# Minibinder variants against SecB

The target was the preprotein translocase subunit SecB from Bacillota.

Target sequence: MVELRGFKVNSLEVENRAVPGTELKLQNQVKYNVNYMDGEKKCIGLLELRVLDADHQPFNVKIDAVAEFSYGEADEKPEIHTASFDQLFPFIREIIHNVTGYTGMPGLLIPIIKLNKDTVKVGGPSGENSPLN

Starting binder: QKKITKKYYFKITLTYKAKAEKDDDGDWYWDYKFTAKIELWIEKYEDGSKKIKVSLEVINVSEEGFKKVLEAIRAILKSVQ

Predicted complex (target, then binder):
Amino acid sequence: MVELRGFKVNSLEVENRAVPGTELKLQNQVKYNVNYMDGEKKCIGLLELRVLDADHQPFNVKIDAVAEFSYGEADEKPEIHTASFDQLFPFIREIIHNVTGYTGMPGLLIPIIKLNKDTVKVGGPSGENSPLN
Amino acid sequence: QKKITKKYYFKITLTYKAKAEKDDDGDWYWDYKFTAKIELWIEKYEDGSKKIKVSLEVINVSEEGFKKVLEAIRAILKSVQ
Repeated sequence: MVELRGFKVNSLEVENRAVPGTELKLQNQVKYNVNYMDGEKKCIGLLELRVLDADHQPFNVKIDAVAEFSYGEADEKPEIHTASFDQLFPFIREIIHNVTGYTGMPGLLIPIIKLNKDTVKVGGPSGENSPLN
Repeated sequence: QKKITKKYYFKITLTYKAKAEKDDDGDWYWDYKFTAKIELWIEKYEDGSKKIKVSLEVINVSEEGFKKVLEAIRAILKSVQ
């Protein structure tokens, strides 16, 4: 069973200098990679999330986070990848929501993102996987 | 282009016992400590707009402990609003 042990937000940056009342066309970009320490049955998830305006208004949210997970012998890498994201993402989503609410905008609640395990690539220490939208 | 008029920096460490549990002998104990380290950088610009940067580390994550982290972040942000 995959268990979240702890996580670190290396940085969350929120900028909103758009003119009040401006319509924003927000686009989400998610990158999530997992590095495995098989001898210890632990892994490190690396999340990069960006929310940008398609019209390049001075609005953006950027968060970089790392998380540590434990897993069991029966757990397979594609399922570890998606399950670890599913455990981490709600915390990230709440942090963004609470911080963005203090930049002169309503708090931004990013829609739930589900990674597709069929598209997960199990890489070495620096493997990178991005969900398809 | 816009000039920064104020800068704030906050660093907070929170440590909690996350939950009470019973051991094998039936006695209550605290199962684990929750620890969070929170850093915030806040820049205000001359037009009244803001830029916020947050760094956060959570050890022995729990739902109750994380609620306390969010409360702390909101209190800080509200204090400089």

All structures and outcomes here were computed by prediction, and none was measured in an assay.

## The binder's helix and fifth strand

The Phe66Tyr + Leu70Phe + Gln81Ala mutant was predicted to associate less readily than the starting design. Binder Phe66 had nestled among target Phe7, Phe91, Glu94 and Ile95, with binder Leu70 against target Glu94, Ile95 and Asn98, and binder Gln81 on target Tyr102. The mutant could not be placed reliably. A hydroxyl or extra bulk may have disturbed this largely hydrophobic patch, but no single replacement could be blamed.

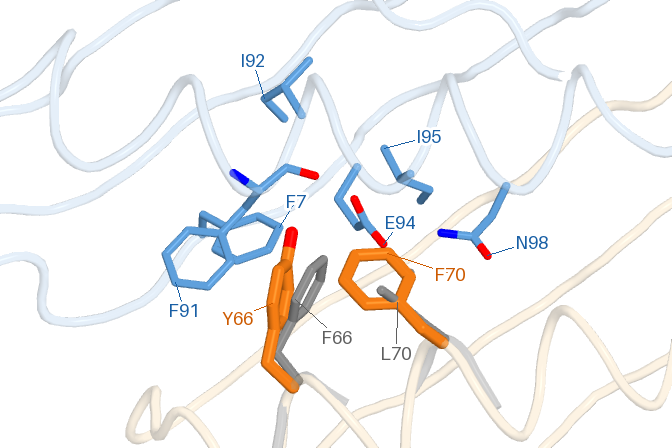
Phe66Tyr and Leu70Phe near target Phe7, Phe91, Ile95 and Asn98, with old side chains gray, new ones orange and target residues blue. Each close-up shows one of several predicted models, with close polar atoms joined by dashes; the discussion ignores those that don't recur across predictions.

For Glu57Asp, predicted affinity fell relative to the starting design. Glu57, on the binder's fifth strand, had rested against target Lys8. Aspartate kept the negative charge on a shorter side chain, yet the mutant's position on the target was uncertain.

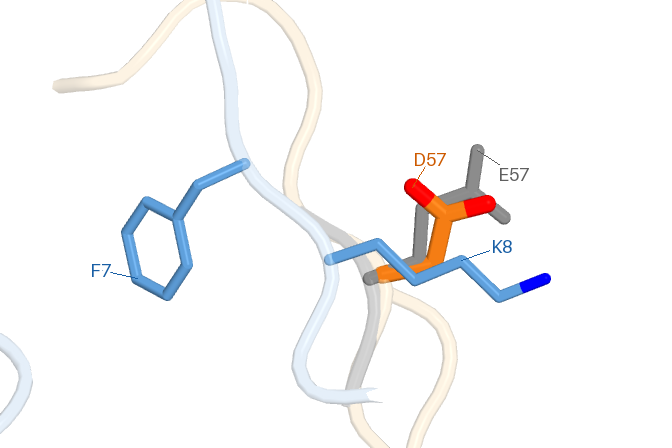
Glu57Asp beside target Phe7 and Lys8.

With Glu57Ala, modelled affinity was also lowered, and no dependable complex emerged. Alanine removed both the charge and most of the side chain facing target Lys8. Together, the two mutants suggested that glutamate's length mattered and that charge alone was insufficient.

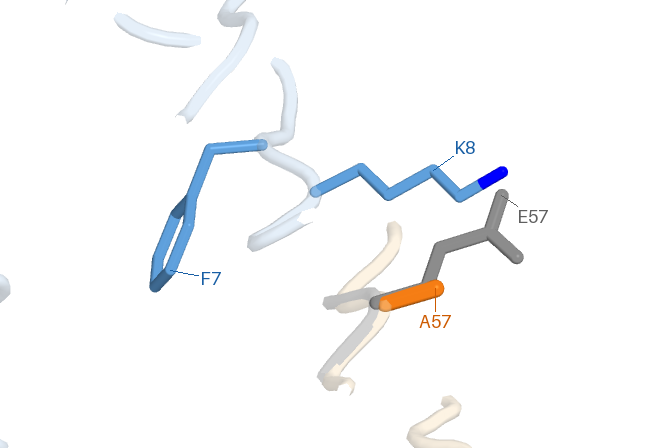
Glu57Ala with target Phe7 and Lys8.

Lys51Ala + Val54Arg + Leu56Tyr weakened the predicted interaction. Binder Lys51 had only grazed the target. Binder Val54 and Leu56, however, had made backbone hydrogen bonds to target Leu12 and Val9, while their side chains covered target Leu12 and Val99, and Phe7, Val9 and Ile95, respectively. No trustworthy pose remained. A charge and a large polar ring plausibly suited this greasy surface poorly, though their effects were not separated.

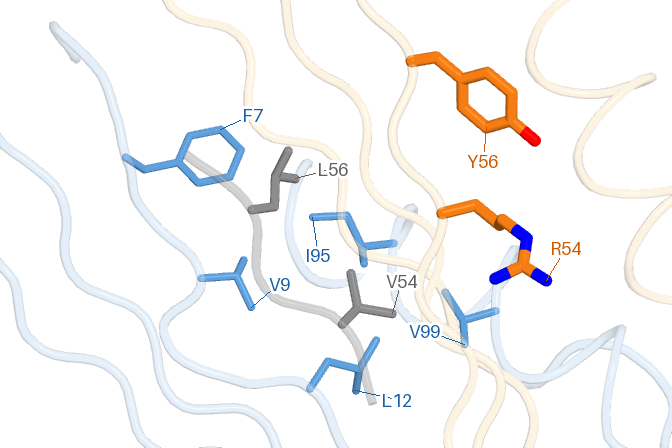
Leu56Tyr and Val54Arg overlaid on the earlier pose, near target Phe7, Val9, Leu12, Ile95 and Val99.

The Lys53Asn + Leu56Ile + Leu77Ile mutant was expected to bind less tightly than the starting design. Binder Lys53 had lain against target Glu13, and Leu77, in the binder's helix, against target Val99 and Tyr102. The mutant's placement was unresolved. Losing a complementary charge or moving the branch point of either leucine could have contributed.

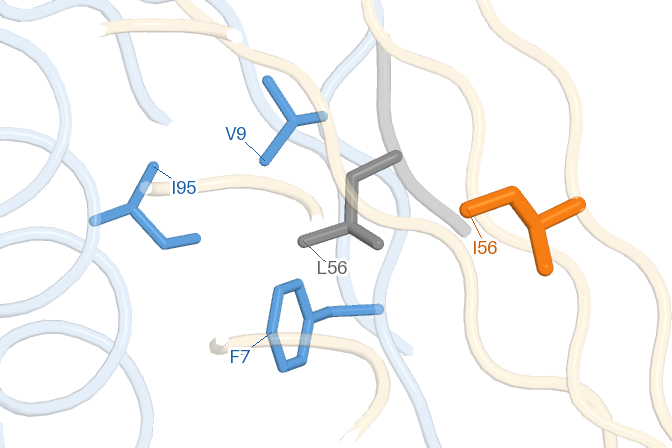
Leu56Ile overlaid on the earlier pose, beside target Phe7, Val9 and Ile95.

Ile52Arg was predicted to associate less readily. Binder Ile52 had paired its backbone with target Val14 and tucked its side chain against target Val99, Tyr102 and Thr103. Arginine gave no convincing pose, perhaps because this site needed a compact nonpolar group.

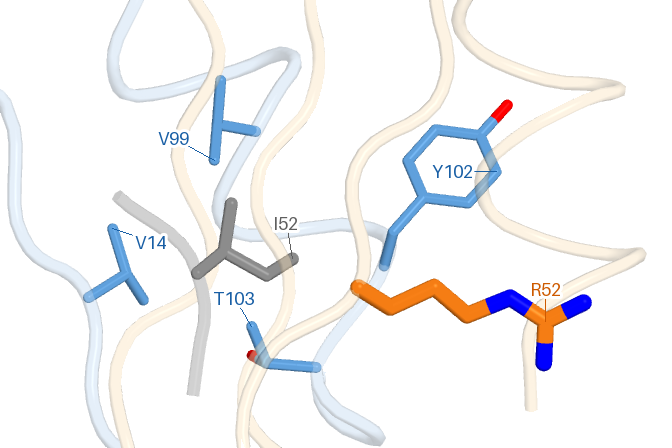
Ile52Arg overlaid on the earlier pose, among target Val14, Val99, Tyr102 and Thr103.

For Tyr45Arg + Val58Ala + Leu77Ile, computed affinity fell. Binder Tyr45 had leaned on target Arg17, while binder Val58 had both hydrogen-bonded to the backbone of target Phe7 and packed against that residue. The new complex was too uncertain to read. Charge repulsion, reduced packing and the altered shape at binder position 77 were all possible causes.

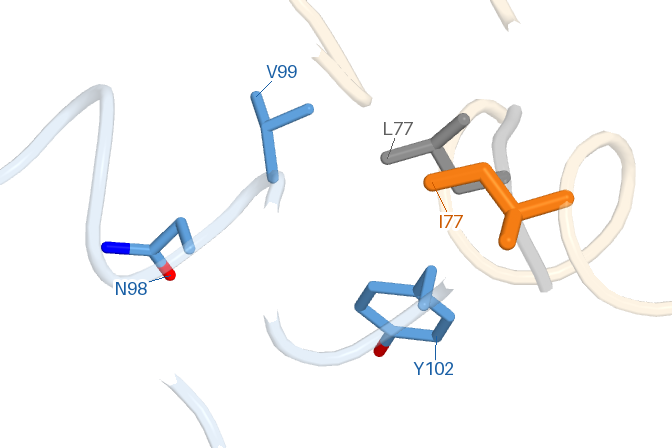
Leu77Ile overlaid on the earlier pose, near target Asn98, Val99 and Tyr102.

With Ile52Tyr, predicted affinity was lowered, again without a reliable pose. Tyrosine, like arginine, was larger and more polar than isoleucine, which suggested that the space beside target Val99, Tyr102 and Thr103 favored a modest aliphatic side chain. The starting binder remained the best design so far.

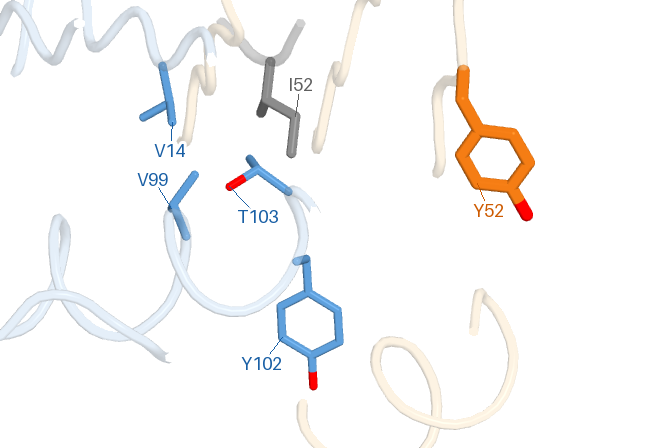
Ile52Tyr overlaid on the earlier pose, with target Val14, Val99, Tyr102 and Thr103.

## The binder's N-terminus and the middle of its fifth strand

Lys2Tyr greatly strengthened the predicted interaction and was carried forward. Both residues at this binder loop position merely brushed target Arg17, although binder Lys78 gained contact with target Tyr102. Removing a positive charge near the arginine may have helped, but the contacts did not explain so large a gain.

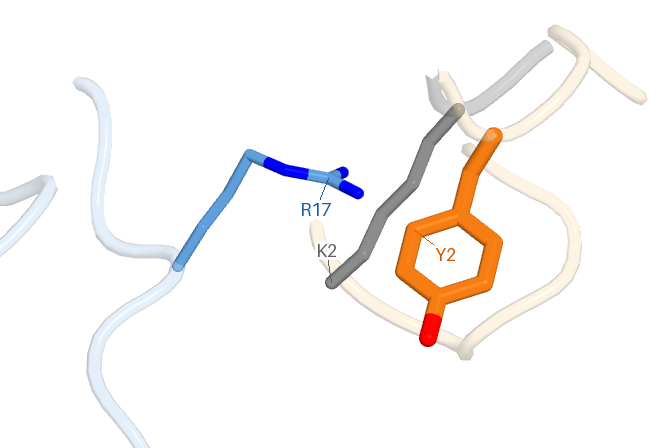
Lys2Tyr near target Arg17.

Glu57Asp, now added to Lys2Tyr, was modelled to bind far less tightly than the best design so far. This time the aspartate could be seen touching target Lys8, as glutamate had. The preference for the longer side chain held, though the contacts did not show why.

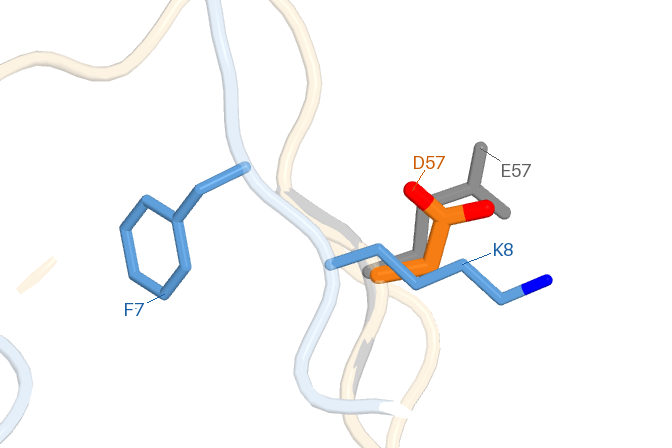
Glu57Asp next to target Phe7 and Lys8.

Ser55Glu was predicted to associate far less readily. Binder Ser55 had made only glancing contact with target Val9 and Asn10, and the mutant could not be positioned with confidence. A longer, charged side chain may have been hard to accommodate beside the paired strands.

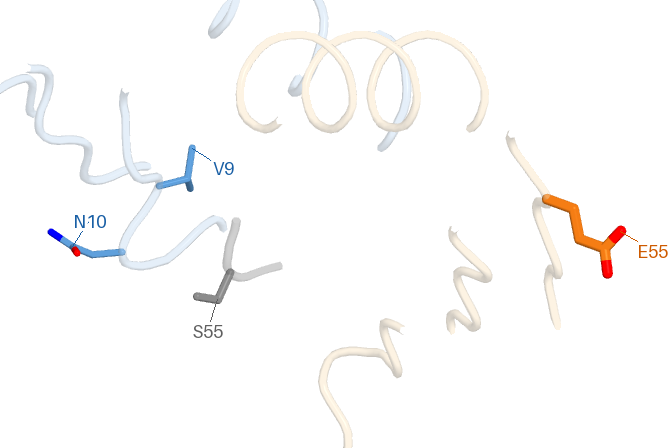
Ser55Glu overlaid on the earlier pose, beside target Val9 and Asn10.

## The binder's helix opposite target Asn98 and Tyr102

For Arg74Glu, predicted affinity fell steeply. Binder Arg74 had hydrogen-bonded to target Asn98 and lain across both it and target Tyr102. Glutamate touched and hydrogen-bonded to Tyr102 but lost Asn98, which instead bonded to the backbone of binder Leu70. These new bonds apparently could not substitute for arginine's reach across both residues.

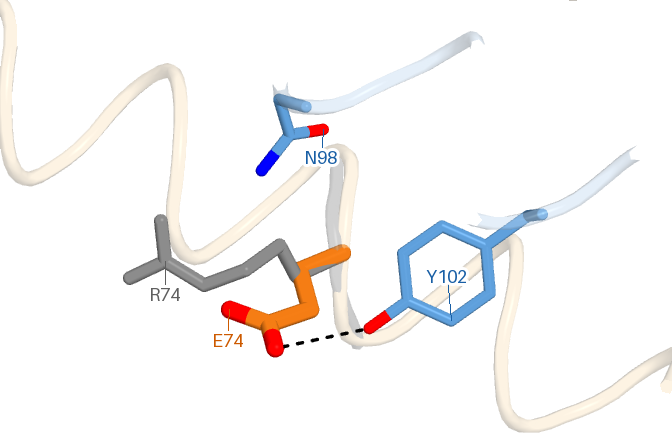
Arg74Glu with target Asn98 and Tyr102.

With Leu77Arg, modelled affinity was sharply lowered. Binder Leu77 had packed against target Tyr102 in the best design so far, whereas the mutant had no credible pose. A long, charged side chain probably fitted poorly where leucine had offered a compact hydrophobic surface.

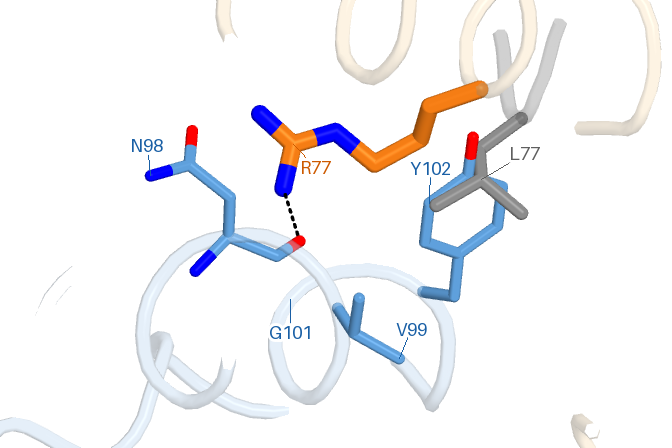
Leu77Arg near target Asn98, Val99, Gly101 and Tyr102.

Leu77Tyr greatly weakened the predicted interaction. The tyrosine retained contact with target Tyr102 and added a hydrogen bond to its backbone. However, binder Arg74 lost its hold on target Asn98, and binder Leu56 lost target Ile95. The larger ring seemed to gain a local bond at the expense of the surrounding fit.

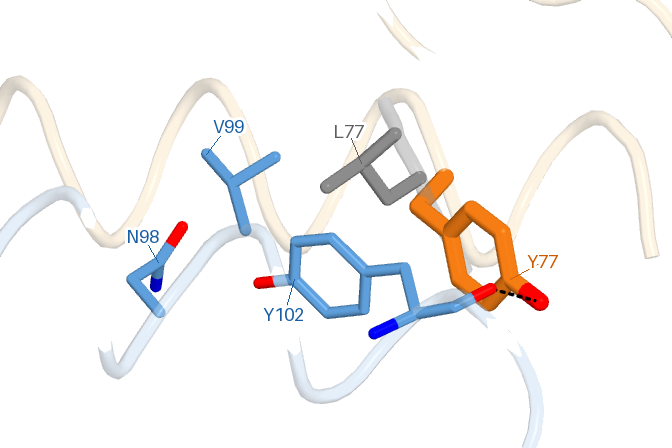
Leu77Tyr beside target Asn98, Val99 and Tyr102.

## The binder's fifth and second strands

The Val54Leu mutant was predicted to bind more tightly and, with Lys2Tyr retained, became the best design so far. Leucine preserved the backbone bond and packing with target Leu12. Contact with target Val99 lapsed, as did that between binder Lys78 and target Tyr102. Leucine may have fitted Leu12 better while staying nonpolar, but the contacts alone did not account for the improvement.

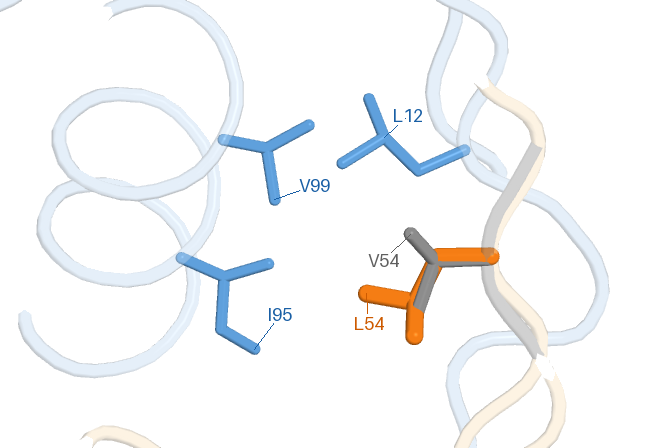
Val54Leu among target Leu12, Ile95 and Val99.

Glu21Ile was expected to associate far less readily than the best design so far. Neither residue, on the binder's second strand, touched the target consistently. Elsewhere, binder Ser49 settled against target Arg17 and binder Ile52 lost target Thr103. The effect was presumably indirect, and these small shifts did not explain its size.

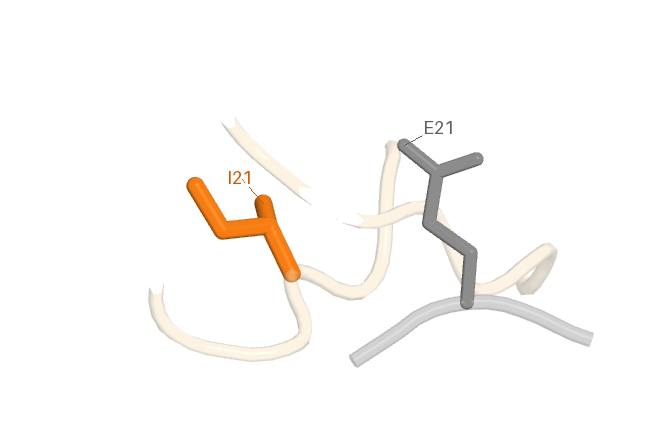
Glu21Ile, with the old binder overlaid on the new pose and no target residue near enough to draw.

For Val58Ile, computed affinity fell. Isoleucine kept valine's backbone bond and packing with target Phe7. The added carbon brought no new partner, and the contacts gave no clear reason for the decline.

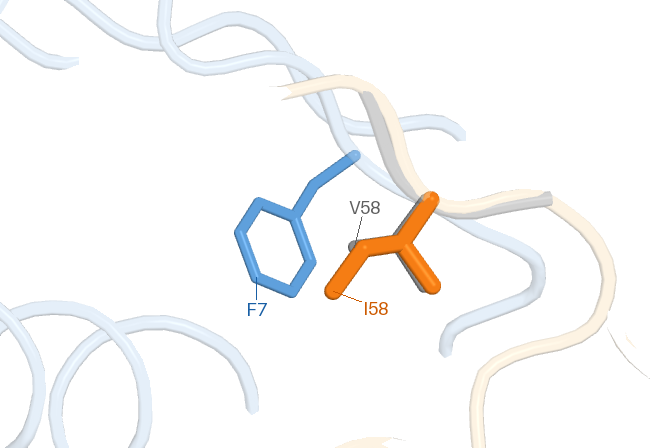
Val58Ile against target Phe7.

With Leu56Trp, predicted affinity was greatly lowered, and the pose became unreliable. Binder Leu56 had sat among target Phe7, Val9 and Ile95. Tryptophan was probably too bulky there. The earlier mutants containing tyrosine or isoleucine at this position were consistent with a need for leucine's shape, though both carried other replacements.

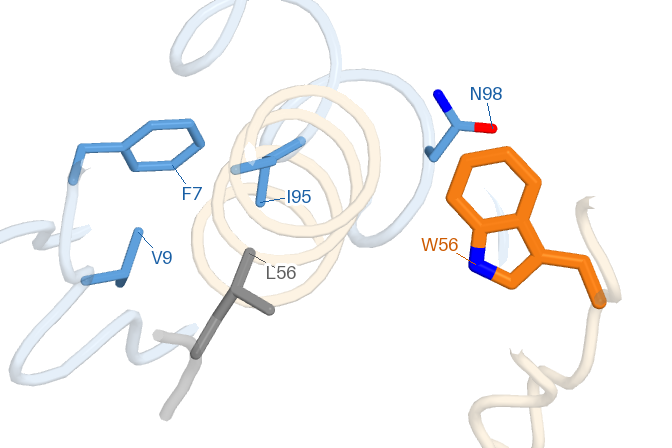
Leu56Trp overlaid on the earlier pose, near target Phe7, Val9, Ile95 and Asn98.

## The edges of the interface

Tyr32Arg + Ser49Gly + Val80Thr strengthened the predicted interaction, and all three replacements were kept. Binder Gly49, like the serine, only skimmed target Asn16 and Arg17, but neighboring binder Lys50 gained a backbone hydrogen bond with target Asn16. Glycine's flexibility may have let the strand pairing extend.

Binder position 32, previously without steady contact, now put a positive charge near target Arg5, normally an unfavorable arrangement. Binder position 80 still had no lasting contact. Binder Leu56 lost target Ile95, and binder Leu70 lost target Glu94. The gain could not be assigned to any one replacement.

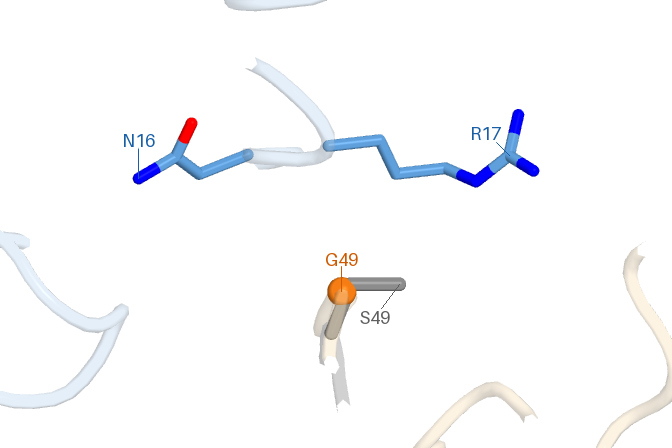
Ser49Gly beside target Asn16 and Arg17.

## What the predictions favor for SecB

The best design overall carried Lys2Tyr + Tyr32Arg + Ser49Gly + Val54Leu + Val80Thr. It had a confidently modelled interface and was predicted to bind far better than the start.

Final binder: QYKITKKYYFKITLTYKAKAEKDDDGDWYWDRKFTAKIELWIEKYEDGGKKIKLSLEVINVSEEGFKKVLEAIRAILKSTQ

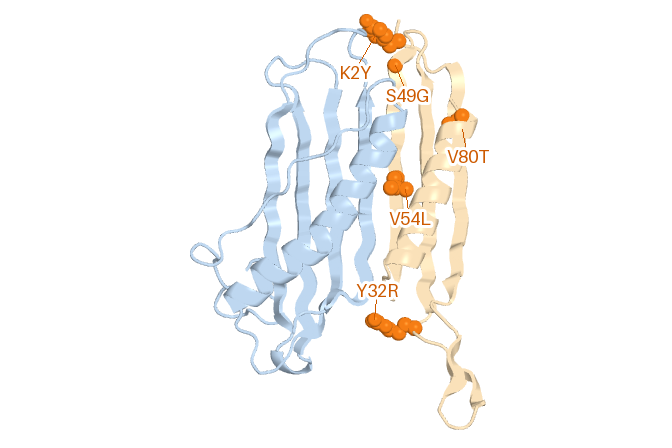
The whole final complex, with the target pale blue, the binder pale orange and side chains differing from the start shown as orange spheres.

The predictions favored a binder that paired its backbone along the target's strand from Arg5 to Asn16. Medium-sized aliphatic side chains carried this face: binder Ile52 against target Val99, Tyr102 and Thr103, Leu54 against target Leu12, Leu56 against target Phe7 and Val9, and Val58 against target Phe7. Binder Val61, never varied, covered target Leu4, Phe7 and Phe91. Oppositely charged neighbors flanked this row, with binder Glu57, preferred over aspartate or alanine, at target Lys8 and binder Lys53 at target Glu13.

Against the target's helix, the favored design kept hydrophobic Phe66, Leu70 and Leu77, with its long Arg74 spanning target Asn98 and Tyr102. Target Arg17 ended up packed against binder Tyr2, preferred over lysine, and in a salt bridge with binder Asp47.

The predictions argued against bulky or charged side chains at binder positions 52 and 77, tryptophan at 56, isoleucine at 21 or 58, and glutamate at 55 or 74. They favored preserving the fit of the strand and helix over adding an isolated hydrogen bond.